# Mutating an antibody Fv against a glutaredoxin domain

The target is a glutaredoxin domain-containing protein from the candidate phyla of Bacteria.

Target sequence: MEHKITIYSTSTCPSCKMLKAYLQEKGFGYENKDVGEDAKAREEMIAKNGGLLSTPTVEIDGKIIVGFDKEKVDVLLGVK

Starting antibody Fv: VH: EVQLVESGGGLVQPGGSLRLSCAASGFTESSYYYHWVRQAPGKGLEWVASIDPYTGATSYADSVKGRFTISADTSKNTAYLQMNSLRAEDTAVYYCARDGFFPGILAIILEYWGQGTLVTVSS VL: DIQMTQSPSSLSASVGDRVTITCRASQSIRSNLAWYQQKPGKAPKLLIYSASTLYSGVPSRFSGSRSGTDFTLTISSLQPEDFATYYCQQARSIFTTFGQGTKVEIK

Folding the sequences together gives this model.
Amino acid sequence: MEHKITIYSTSTCPSCKMLKAYLQEKGFGYENKDVGEDAKAREEMIAKNGGLLSTPTVEIDGKIIVGFDKEKVDVLLGVK
Amino acid sequence: EVQLVESGGGLVQPGGSLRLSCAASGFTESSYYYHWVRQAPGKGLEWVASIDPYTGATSYADSVKGRFTISADTSKNTAYLQMNSLRAEDTAVYYCARDGFFPGILAIILEYWGQGTLVTVSS
Amino acid sequence: DIQMTQSPSSLSASVGDRVTITCRASQSIRSNLAWYQQKPGKAPKLLIYSASTLYSGVPSRFSGSRSGTDFTLTISSLQPEDFATYYCQQARSIFTTFGQGTKVEIK
């Protein structure tokens, strides 16, 4: 099943790297938005996650997950 | 040299209005926000409002929401705080602050502060 | 809403003493905590960011640490210029908040 996945991240975020690696291992595509360098992406992330300057923030099919929460990611992607 | 200079403080009656200015110099576009932080006499620091000057996004503390408006003019490197319906509890020194640029860190770290401007709300 | 509970509200100490100030966050802020020093009539100055990173020019007698949602500022050997009020600040949310402050006074 195709999913729309957007990852809000910074280049130095270890959990962001882990999330990206996990999605790549499972064969899911995603759009990355760098919130450290892109002010519009940063404000987009903050608007969606309730004001947190927190990466990763991931949107899967319109649902927001703050942090790399593998259980929630698996549920939304139908892995479990 | 990085500088923030507040102005516009003064004595005002309850229910009155006042506009504060924060003139910034020496900053790059990588700075994220202007902030207003206030300190009532003998009390602690209280965040009031923030603005991203390039996107226009604003945030307010509950204590001032609906009464205060933060704005910015990037062509003048200046932020403003419009304070309406002032109350005695708004009496404070108002500091302008800006977050610093810390590579790889996404956080509100208040590296730069002005010297403050006093607002007194009294009959 | 992320609340910061700072303690103690004040303390008395002598030059040379080890001083410890604590803050507790009401929820996880990871290491997104800053410490500020403020002297009377002056703006606050940044001391520590990211819970434990000393800001440029801050003396090495200052240190910060984190255990879960508990954060500590330590002054290893108090100097005369260290008598001031100290504030913690959560830097995690755009709705940033400060602790109530700790006044460090000469004994």

The site joins a helix, carrying target Ala39, Lys40, Arg42 and Glu43, to a loop running from target Gly50 to Thr55. The heavy chain covers the helix and reaches target Leu53, while the light chain follows the loop. Numbering is sequential along each chain. All structures and binding changes here are a computational model's predictions, not experimental observations.

Each mutant is built on and compared with the baseline, the best design so far.

## The charged helix and the neighboring loop

The first mutant pairs heavy Tyr33His with heavy Leu106Ile. The tyrosine, in CDR-H1, hydrogen-bonds to target Arg42 and Glu43, and the leucine, in CDR-H3, rests against target Arg42 and Leu53. Predicted annotation for the pair: strongly affinity-reducing. No reliable pose emerges, and the baseline stays. Histidine's shorter reach or isoleucine's branching near the backbone could spoil the fit, but their effects cannot be separated.

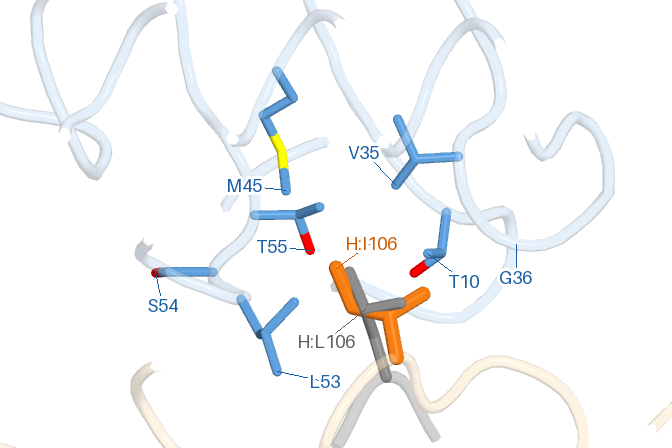
Heavy Leu106Ile near target Val35, Met45 and Leu53, with the old side chain in gray, the new one in orange and target residues in blue. Dashes in these pictures mark polar contacts in a single prediction; some don't hold up in repeat predictions, and the text doesn't count them.

Heavy Tyr32Ser comes with light Arg92Lys. The CDR-H1 tyrosine has no persistent target contact, while the CDR-L3 arginine forms a backbone-to-backbone hydrogen bond with target Leu53 and also bonds to target Ser54. Introducing both is predicted to lower binding, so neither is kept. The complex is too uncertain to interpret. The tyrosine may support its own loop, or lysine may replace arginine imperfectly in this setting.

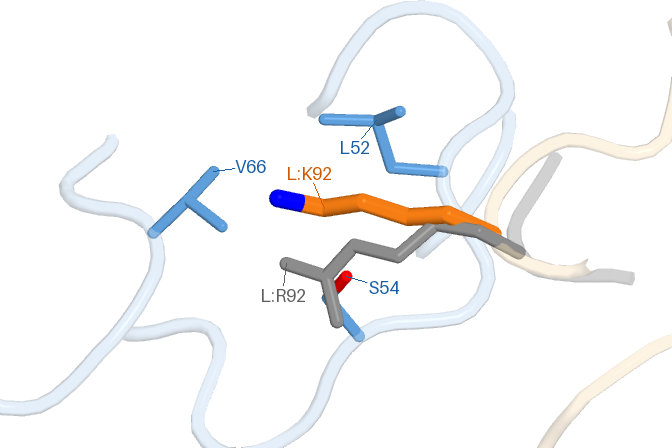
Light Arg92Lys beside target Leu52, Ser54 and Val66.

Another mutant combines light Arg92Lys with heavy Asp52Ser. The CDR-H2 aspartate forms a salt bridge with target Arg42 but also lies near the like charge of target Glu43. If both mutations were made, binding would be expected to improve, and this mutant becomes the baseline.

The pose shifts. Heavy Ser52 hydrogen-bonds to target Glu43, and light Lys92 keeps only the backbone bond to target Leu53. Heavy Tyr33 loses its bond to target Glu43 and meets target Ile46, the heavy Tyr32 backbone bonds to target Glu43, and heavy Ser31 touches target Lys40. Relief of charge repulsion may outweigh the lost salt bridge, although neither mutation is tested alone.

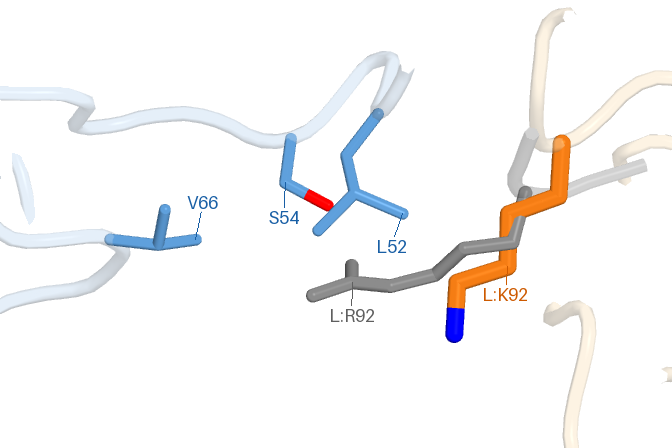
Light Arg92Lys with target Leu52, Ser54 and Val66.

Heavy Tyr54Arg and Leu106Asp each add a charge. The CDR-H2 tyrosine lies against target Lys40 and Glu43 and hydrogen-bonds to target Glu44, while the leucine now sits among target Val35, Arg42, Met45 and Leu53. Computed annotation: strongly affinity-reducing. The mutant has no trustworthy pose and is dropped. Burying aspartate among largely nonpolar groups is plausibly costly, and arginine may be repelled by target Lys40.

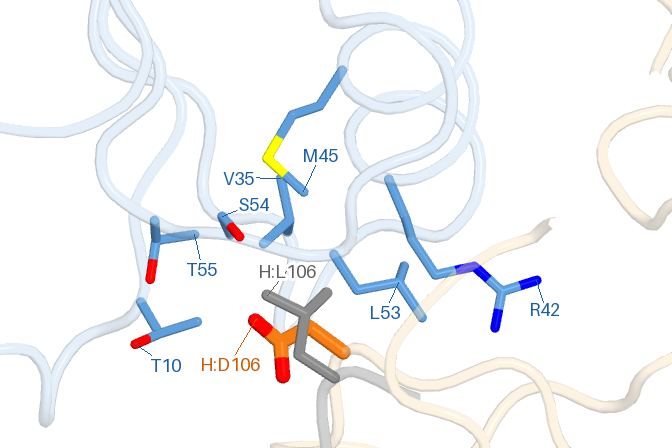
Heavy Leu106Asp among target Val35, Arg42, Met45 and Leu53.

Heavy Tyr54Glu replaces that same tyrosine, beside target Lys40, Glu43 and Glu44, with a flexible acid. Introducing it is predicted to raise binding, and it joins the baseline. Heavy Glu54 rests on target Ala39 as the pose moves again. Heavy Tyr33 regains its hydrogen bond to target Glu43, heavy Ala57 packs against that residue, and the recently acquired CDR-H1 contacts disappear. Removing the ring may let the heavy chain settle better on the helix. Attraction to target Lys40 is conceivable, but no salt bridge appears.

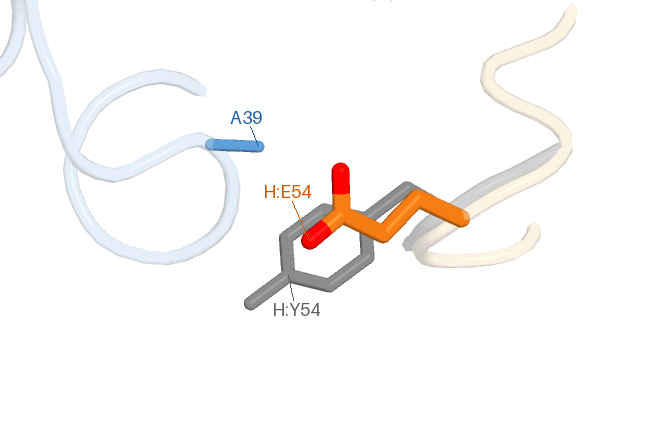
Heavy Tyr54Glu near target Ala39, with the old binder laid onto the new pose.

## CDR-L3 and CDR-H3 around target Gly51 and Leu53

Light Ser93Ile alters a CDR-L3 serine that hydrogen-bonds to the backbone of target Gly51. If it were made, binding would be expected to suffer badly, so the baseline is unchanged. The model cannot place this mutant with confidence. Isoleucine lacks the hydroxyl, and its branched bulk probably fits poorly so close to the target backbone.

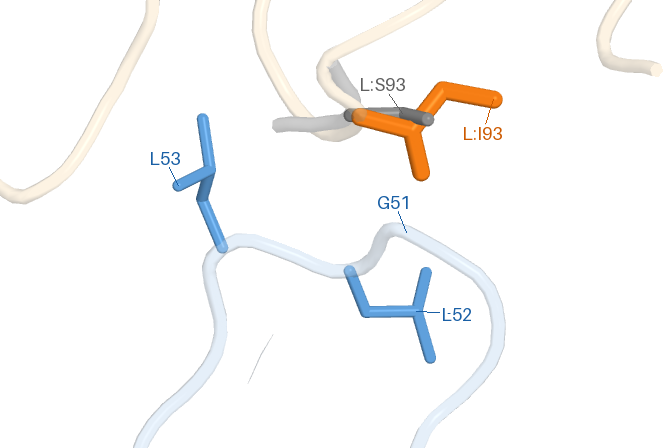
Light Ser93Ile beside target Gly51, Leu52 and Leu53.

Heavy Leu106Ala shortens the side chain lying against target Arg42 and Leu53. Predicted annotation: strongly affinity-reducing, and leucine stays. Alanine only grazes target Thr10, Val35, Arg42, Met45 and Leu53. Heavy Ser52 and Thr55 gain hydrogen bonds to target Glu43, which loses its bond to heavy Tyr33 and its packing with heavy Ala57. Heavy Asp99 gains a salt bridge to target Arg42. These new polar contacts apparently cannot make up for an underfilled hydrophobic patch.

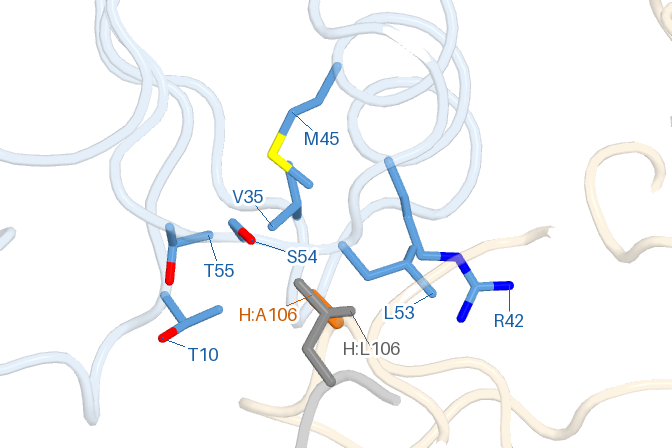
Heavy Leu106Ala among target Thr10, Val35, Arg42, Met45 and Leu53.

Heavy Gly104Ala and Leu106Glu both lie in CDR-H3, where the glycine backbone hydrogen-bonds to target Thr12 and the leucine contacts target Arg42 and Leu53. Introducing them lowers modelled binding, and both are set aside. Heavy Ala104 has no lasting contact, heavy Glu106 bonds to target Thr55, and light Lys92 gains a bond to target Ser54. The cost could come from trading nonpolar packing for a charge, from restricting the glycine's backbone, or from both.

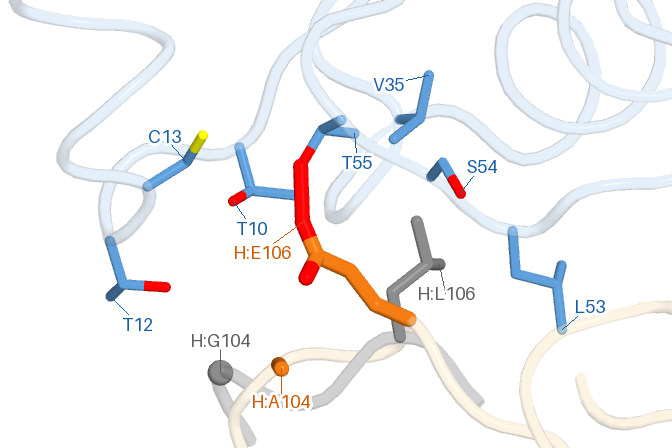
Heavy Leu106Glu and Gly104Ala near target Thr12, Leu53 and Thr55.

Heavy Tyr33Phe is paired with heavy Leu106Gly. The tyrosine both hydrogen-bonds to and leans on target Glu43, while the leucine covers target Arg42 and Leu53. If both were replaced, the model suggests, binding would be severely compromised. No dependable pose results, and the baseline holds. Losing the leucine side chain might be enough to explain this, given the alanine mutant, so the value of the tyrosine hydroxyl is unresolved.

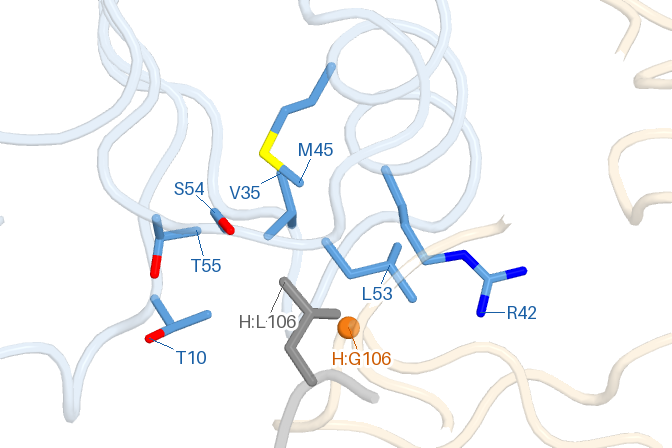
Heavy Leu106Gly among target Val35, Arg42, Met45 and Leu53.

Heavy Ile108Phe in CDR-H3 accompanies the reversion light Lys92Arg. The isoleucine touches target Leu53, and the lysine lies on target Leu52 while pairing with the backbone of target Leu53. Computed annotation: strongly affinity-reducing, so neither is adopted. Heavy Phe108 still meets target Leu53, as light Ile94 now does. Light Arg92 keeps the backbone bond and exchanges packing on target Leu52 for a bond to target Ser54. These contacts do not explain so large a drop, though the rigid ring may fit awkwardly.

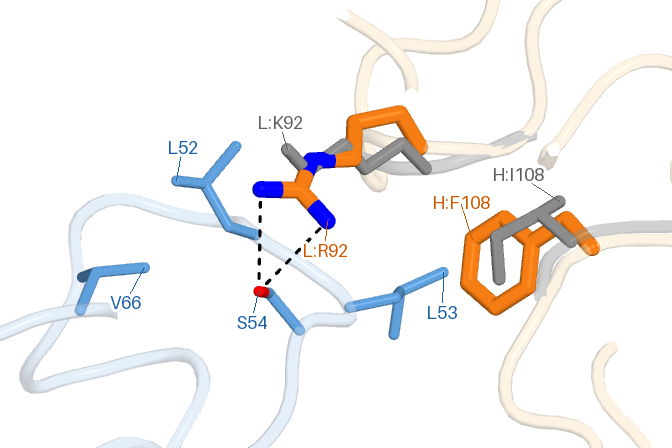
Light Lys92Arg and heavy Ile108Phe around target Leu52, Leu53 and Ser54.

Light Ser93Trp puts an indole in place of the serine bonded to the target Gly51 backbone. Introducing it is predicted to lower binding sharply, and serine remains. Tryptophan lies against target Gly51 and Leu52 without that hydrogen bond. The helix contacts also rearrange: heavy Tyr33 gives up its bond to target Glu43, heavy Ser52 gains one, and heavy Asp99 pairs with target Arg42. As with isoleucine, bulk seems a poor substitute for a small, well-placed hydroxyl.

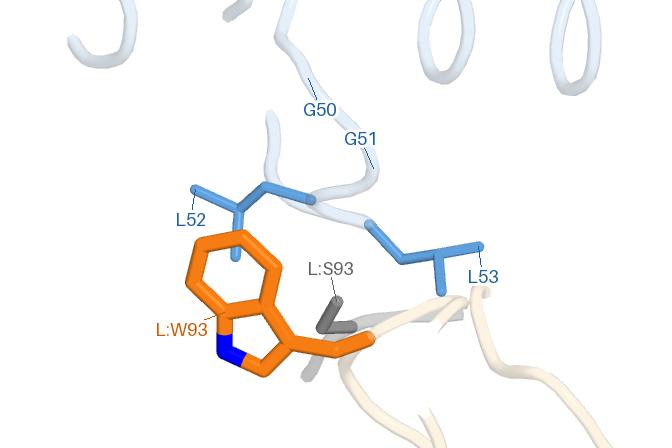
Light Ser93Trp along target Gly50, Gly51, Leu52 and Leu53.

## The helix face and the turn at target Gly51

Heavy Tyr33Asn comes with light Ile94Ala. The tyrosine engages target Glu43, while the CDR-L3 isoleucine contacts target Ile46 and Gly51 and shares a backbone hydrogen bond with the latter. If both mutations were made, predicted binding would fall steeply. The mutant lacks a credible pose and is discarded. Both side chains shrink, so lost packing is a likely cause, but it cannot be assigned to either.

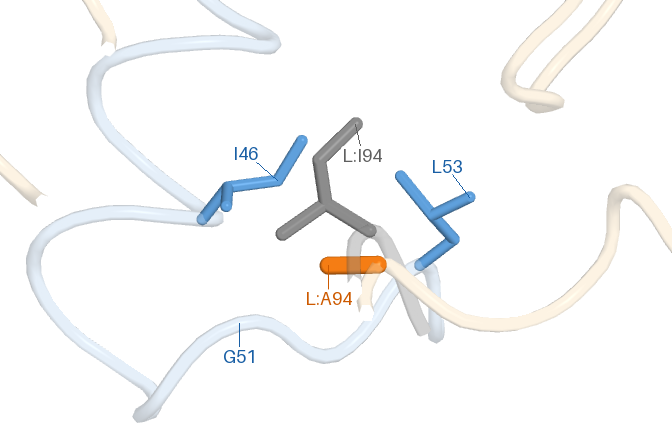
Light Ile94Ala near target Ile46, Gly51 and Leu53.

Heavy Glu54Asp keeps the charge of the residue resting on target Ala39 and shortens it by a methylene. Predicted annotation: probably affinity-reducing, so glutamate is retained. Aspartate only brushes target Ala39, while the heavy Ser31 backbone gains a hydrogen bond to target Arg42. If the difference holds, it suggests that reach matters here and negative charge alone is not enough.

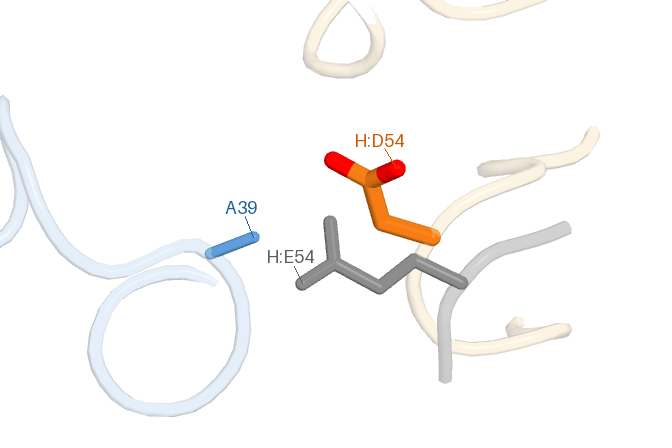
Heavy Glu54Asp beside target Ala39.

Light Asn32Asp and Phe95Tyr are made together. The CDR-L1 asparagine has no stable target contact, and the CDR-L3 phenylalanine lies on target Gly51. Introducing the pair is expected to raise binding, and both enter the baseline. Light Asp32 still makes no steady contact, light Tyr95 keeps the ring on target Gly51, and light Lys92 gains a hydrogen bond to target Ser54. The aspartate might help orient that lysine, but the contacts do not show which mutation is responsible.

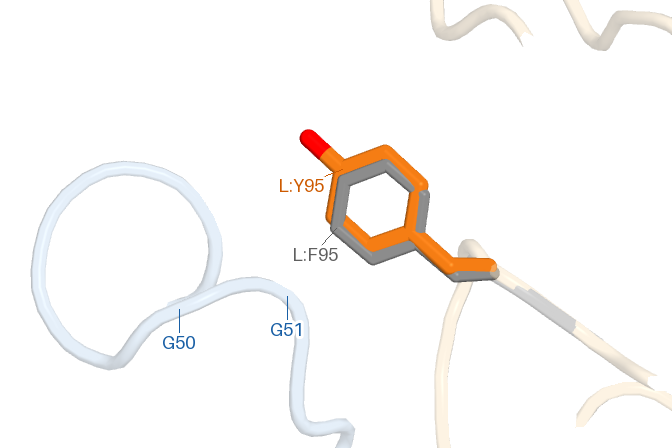
Light Phe95Tyr beside target Gly50 and Gly51.

Heavy Tyr33Ser changes a residue that now hydrogen-bonds to target Arg42 and Glu43 and packs against the latter. If it were made, binding would be expected to weaken greatly, and tyrosine stays. Serine scarcely reaches target Glu43. Heavy Glu54 and Thr55 leave target Ala39 and light Tyr95 leaves target Gly51, although heavy Leu106 gains contact with target Val35 and Arg42. The ring likely provides both packing and the reach to bring a hydroxyl to the charged pair.

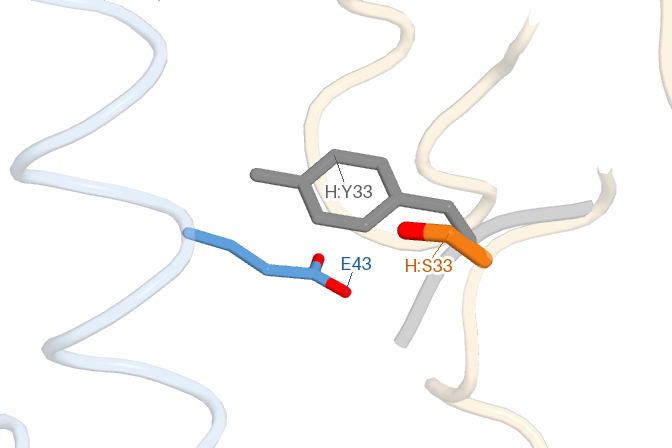
Heavy Tyr33Ser near target Glu43, with the old binder laid onto the new pose.

Heavy Glu54Tyr returns the starting residue to the position touching target Ala39. Computed annotation: strongly affinity-reducing, leaving the baseline as it is. The tyrosine finds no consistent partner, though heavy Leu106 gains packing on target Arg42. This agrees with the earlier forward mutation and suggests that a long, flexible acid suits this part of the helix better than a ring.

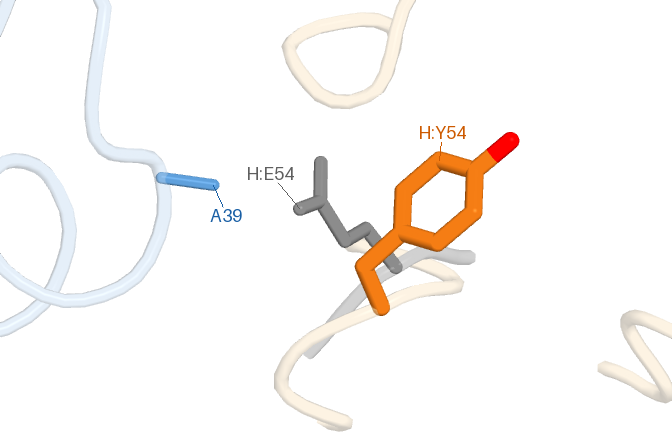
Heavy Glu54Tyr beside target Ala39.

Light Ser93Arg swaps the serine bonded to the target Gly51 backbone for a longer, charged hydrogen-bond donor. Introducing it is predicted to lower binding substantially, so it is not kept. Arginine bonds to the backbone of target Gly50 and lies along target Leu52. Light Tyr95 loses contact with target Gly51, while heavy Leu106 picks up target Val35 and Arg42. A bond to the neighboring residue apparently cannot replace serine's close fit.

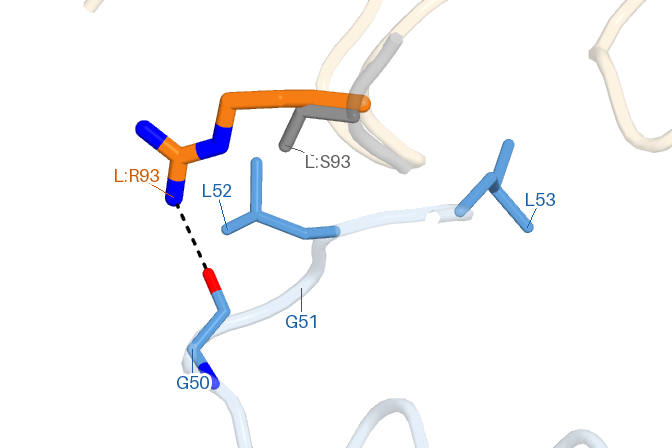
Light Ser93Arg along target Gly50, Gly51, Leu52 and Leu53.

Light Tyr95Gln replaces the ring lying on target Gly51 with a flexible amide. If it were made, modelled binding would be compromised, and the baseline keeps tyrosine. Glutamine makes no sustained target contact. Glycine leaves its backbone exposed, and a flat ring probably covers that surface better.

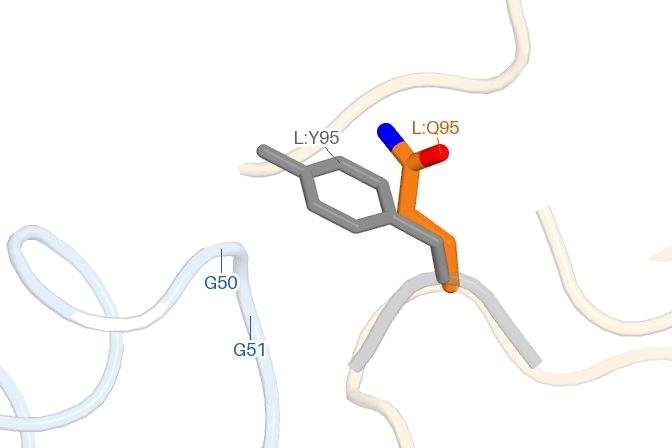
Light Tyr95Gln beside target Gly50 and Gly51.

## The whole interface

The best design carries heavy Asp52Ser and Tyr54Glu with light Asn32Asp, Arg92Lys and Phe95Tyr. It is predicted to bind far better than the starting Fv.

Final design: VH: EVQLVESGGGLVQPGGSLRLSCAASGFTESSYYYHWVRQAPGKGLEWVASISPETGATSYADSVKGRFTISADTSKNTAYLQMNSLRAEDTAVYYCARDGFFPGILAIILEYWGQGTLVTVSS VL: DIQMTQSPSSLSASVGDRVTITCRASQSIRSDLAWYQQKPGKAPKLLIYSASTLYSGVPSRFSGSRSGTDFTLTISSLQPEDFATYYCQQAKSIYTTFGQGTKVEIK

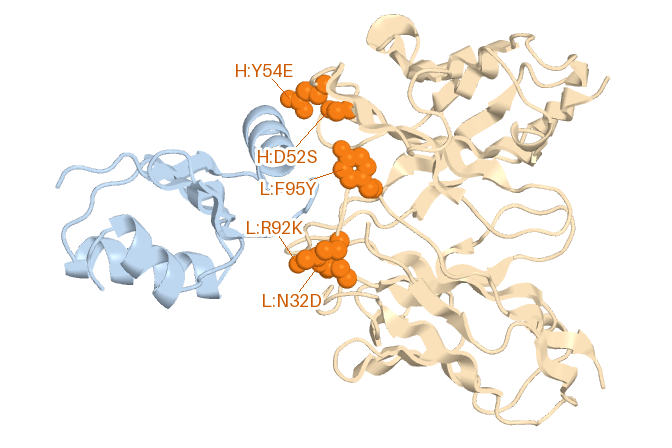
The final complex, with the target in pale blue, the binder in pale orange and side chains that differ from the start as orange spheres.

On the target helix, the predictions favor tyrosine at heavy 33 to reach target Arg42 and Glu43. Beside target Ala39, they prefer glutamate at heavy 54 to tyrosine, and probably to aspartate. Against target Leu53 they favor aliphatic side chains, most clearly heavy Leu106, since every mutant that shrinks, charges or reshapes it fares worse, although only alanine is tested alone.

Along the target loop, the predictions favor backbone pairing through light Lys92 and Ile94, a small hydroxyl at light 93 for the target Gly51 backbone, and an aromatic ring at light 95. Support for heavy Ser52 and Ile108 and for light Asp32, Lys92 and Ile94 comes only from paired mutations and is less certain.

The changes to avoid, by these predictions, are small residues at heavy 33, small or charged ones at heavy 106, bulk at light 93 and loss of the ring at light 95. Extra hydrogen bonds or salt bridges elsewhere do not appear to compensate for losing a close fit at these positions.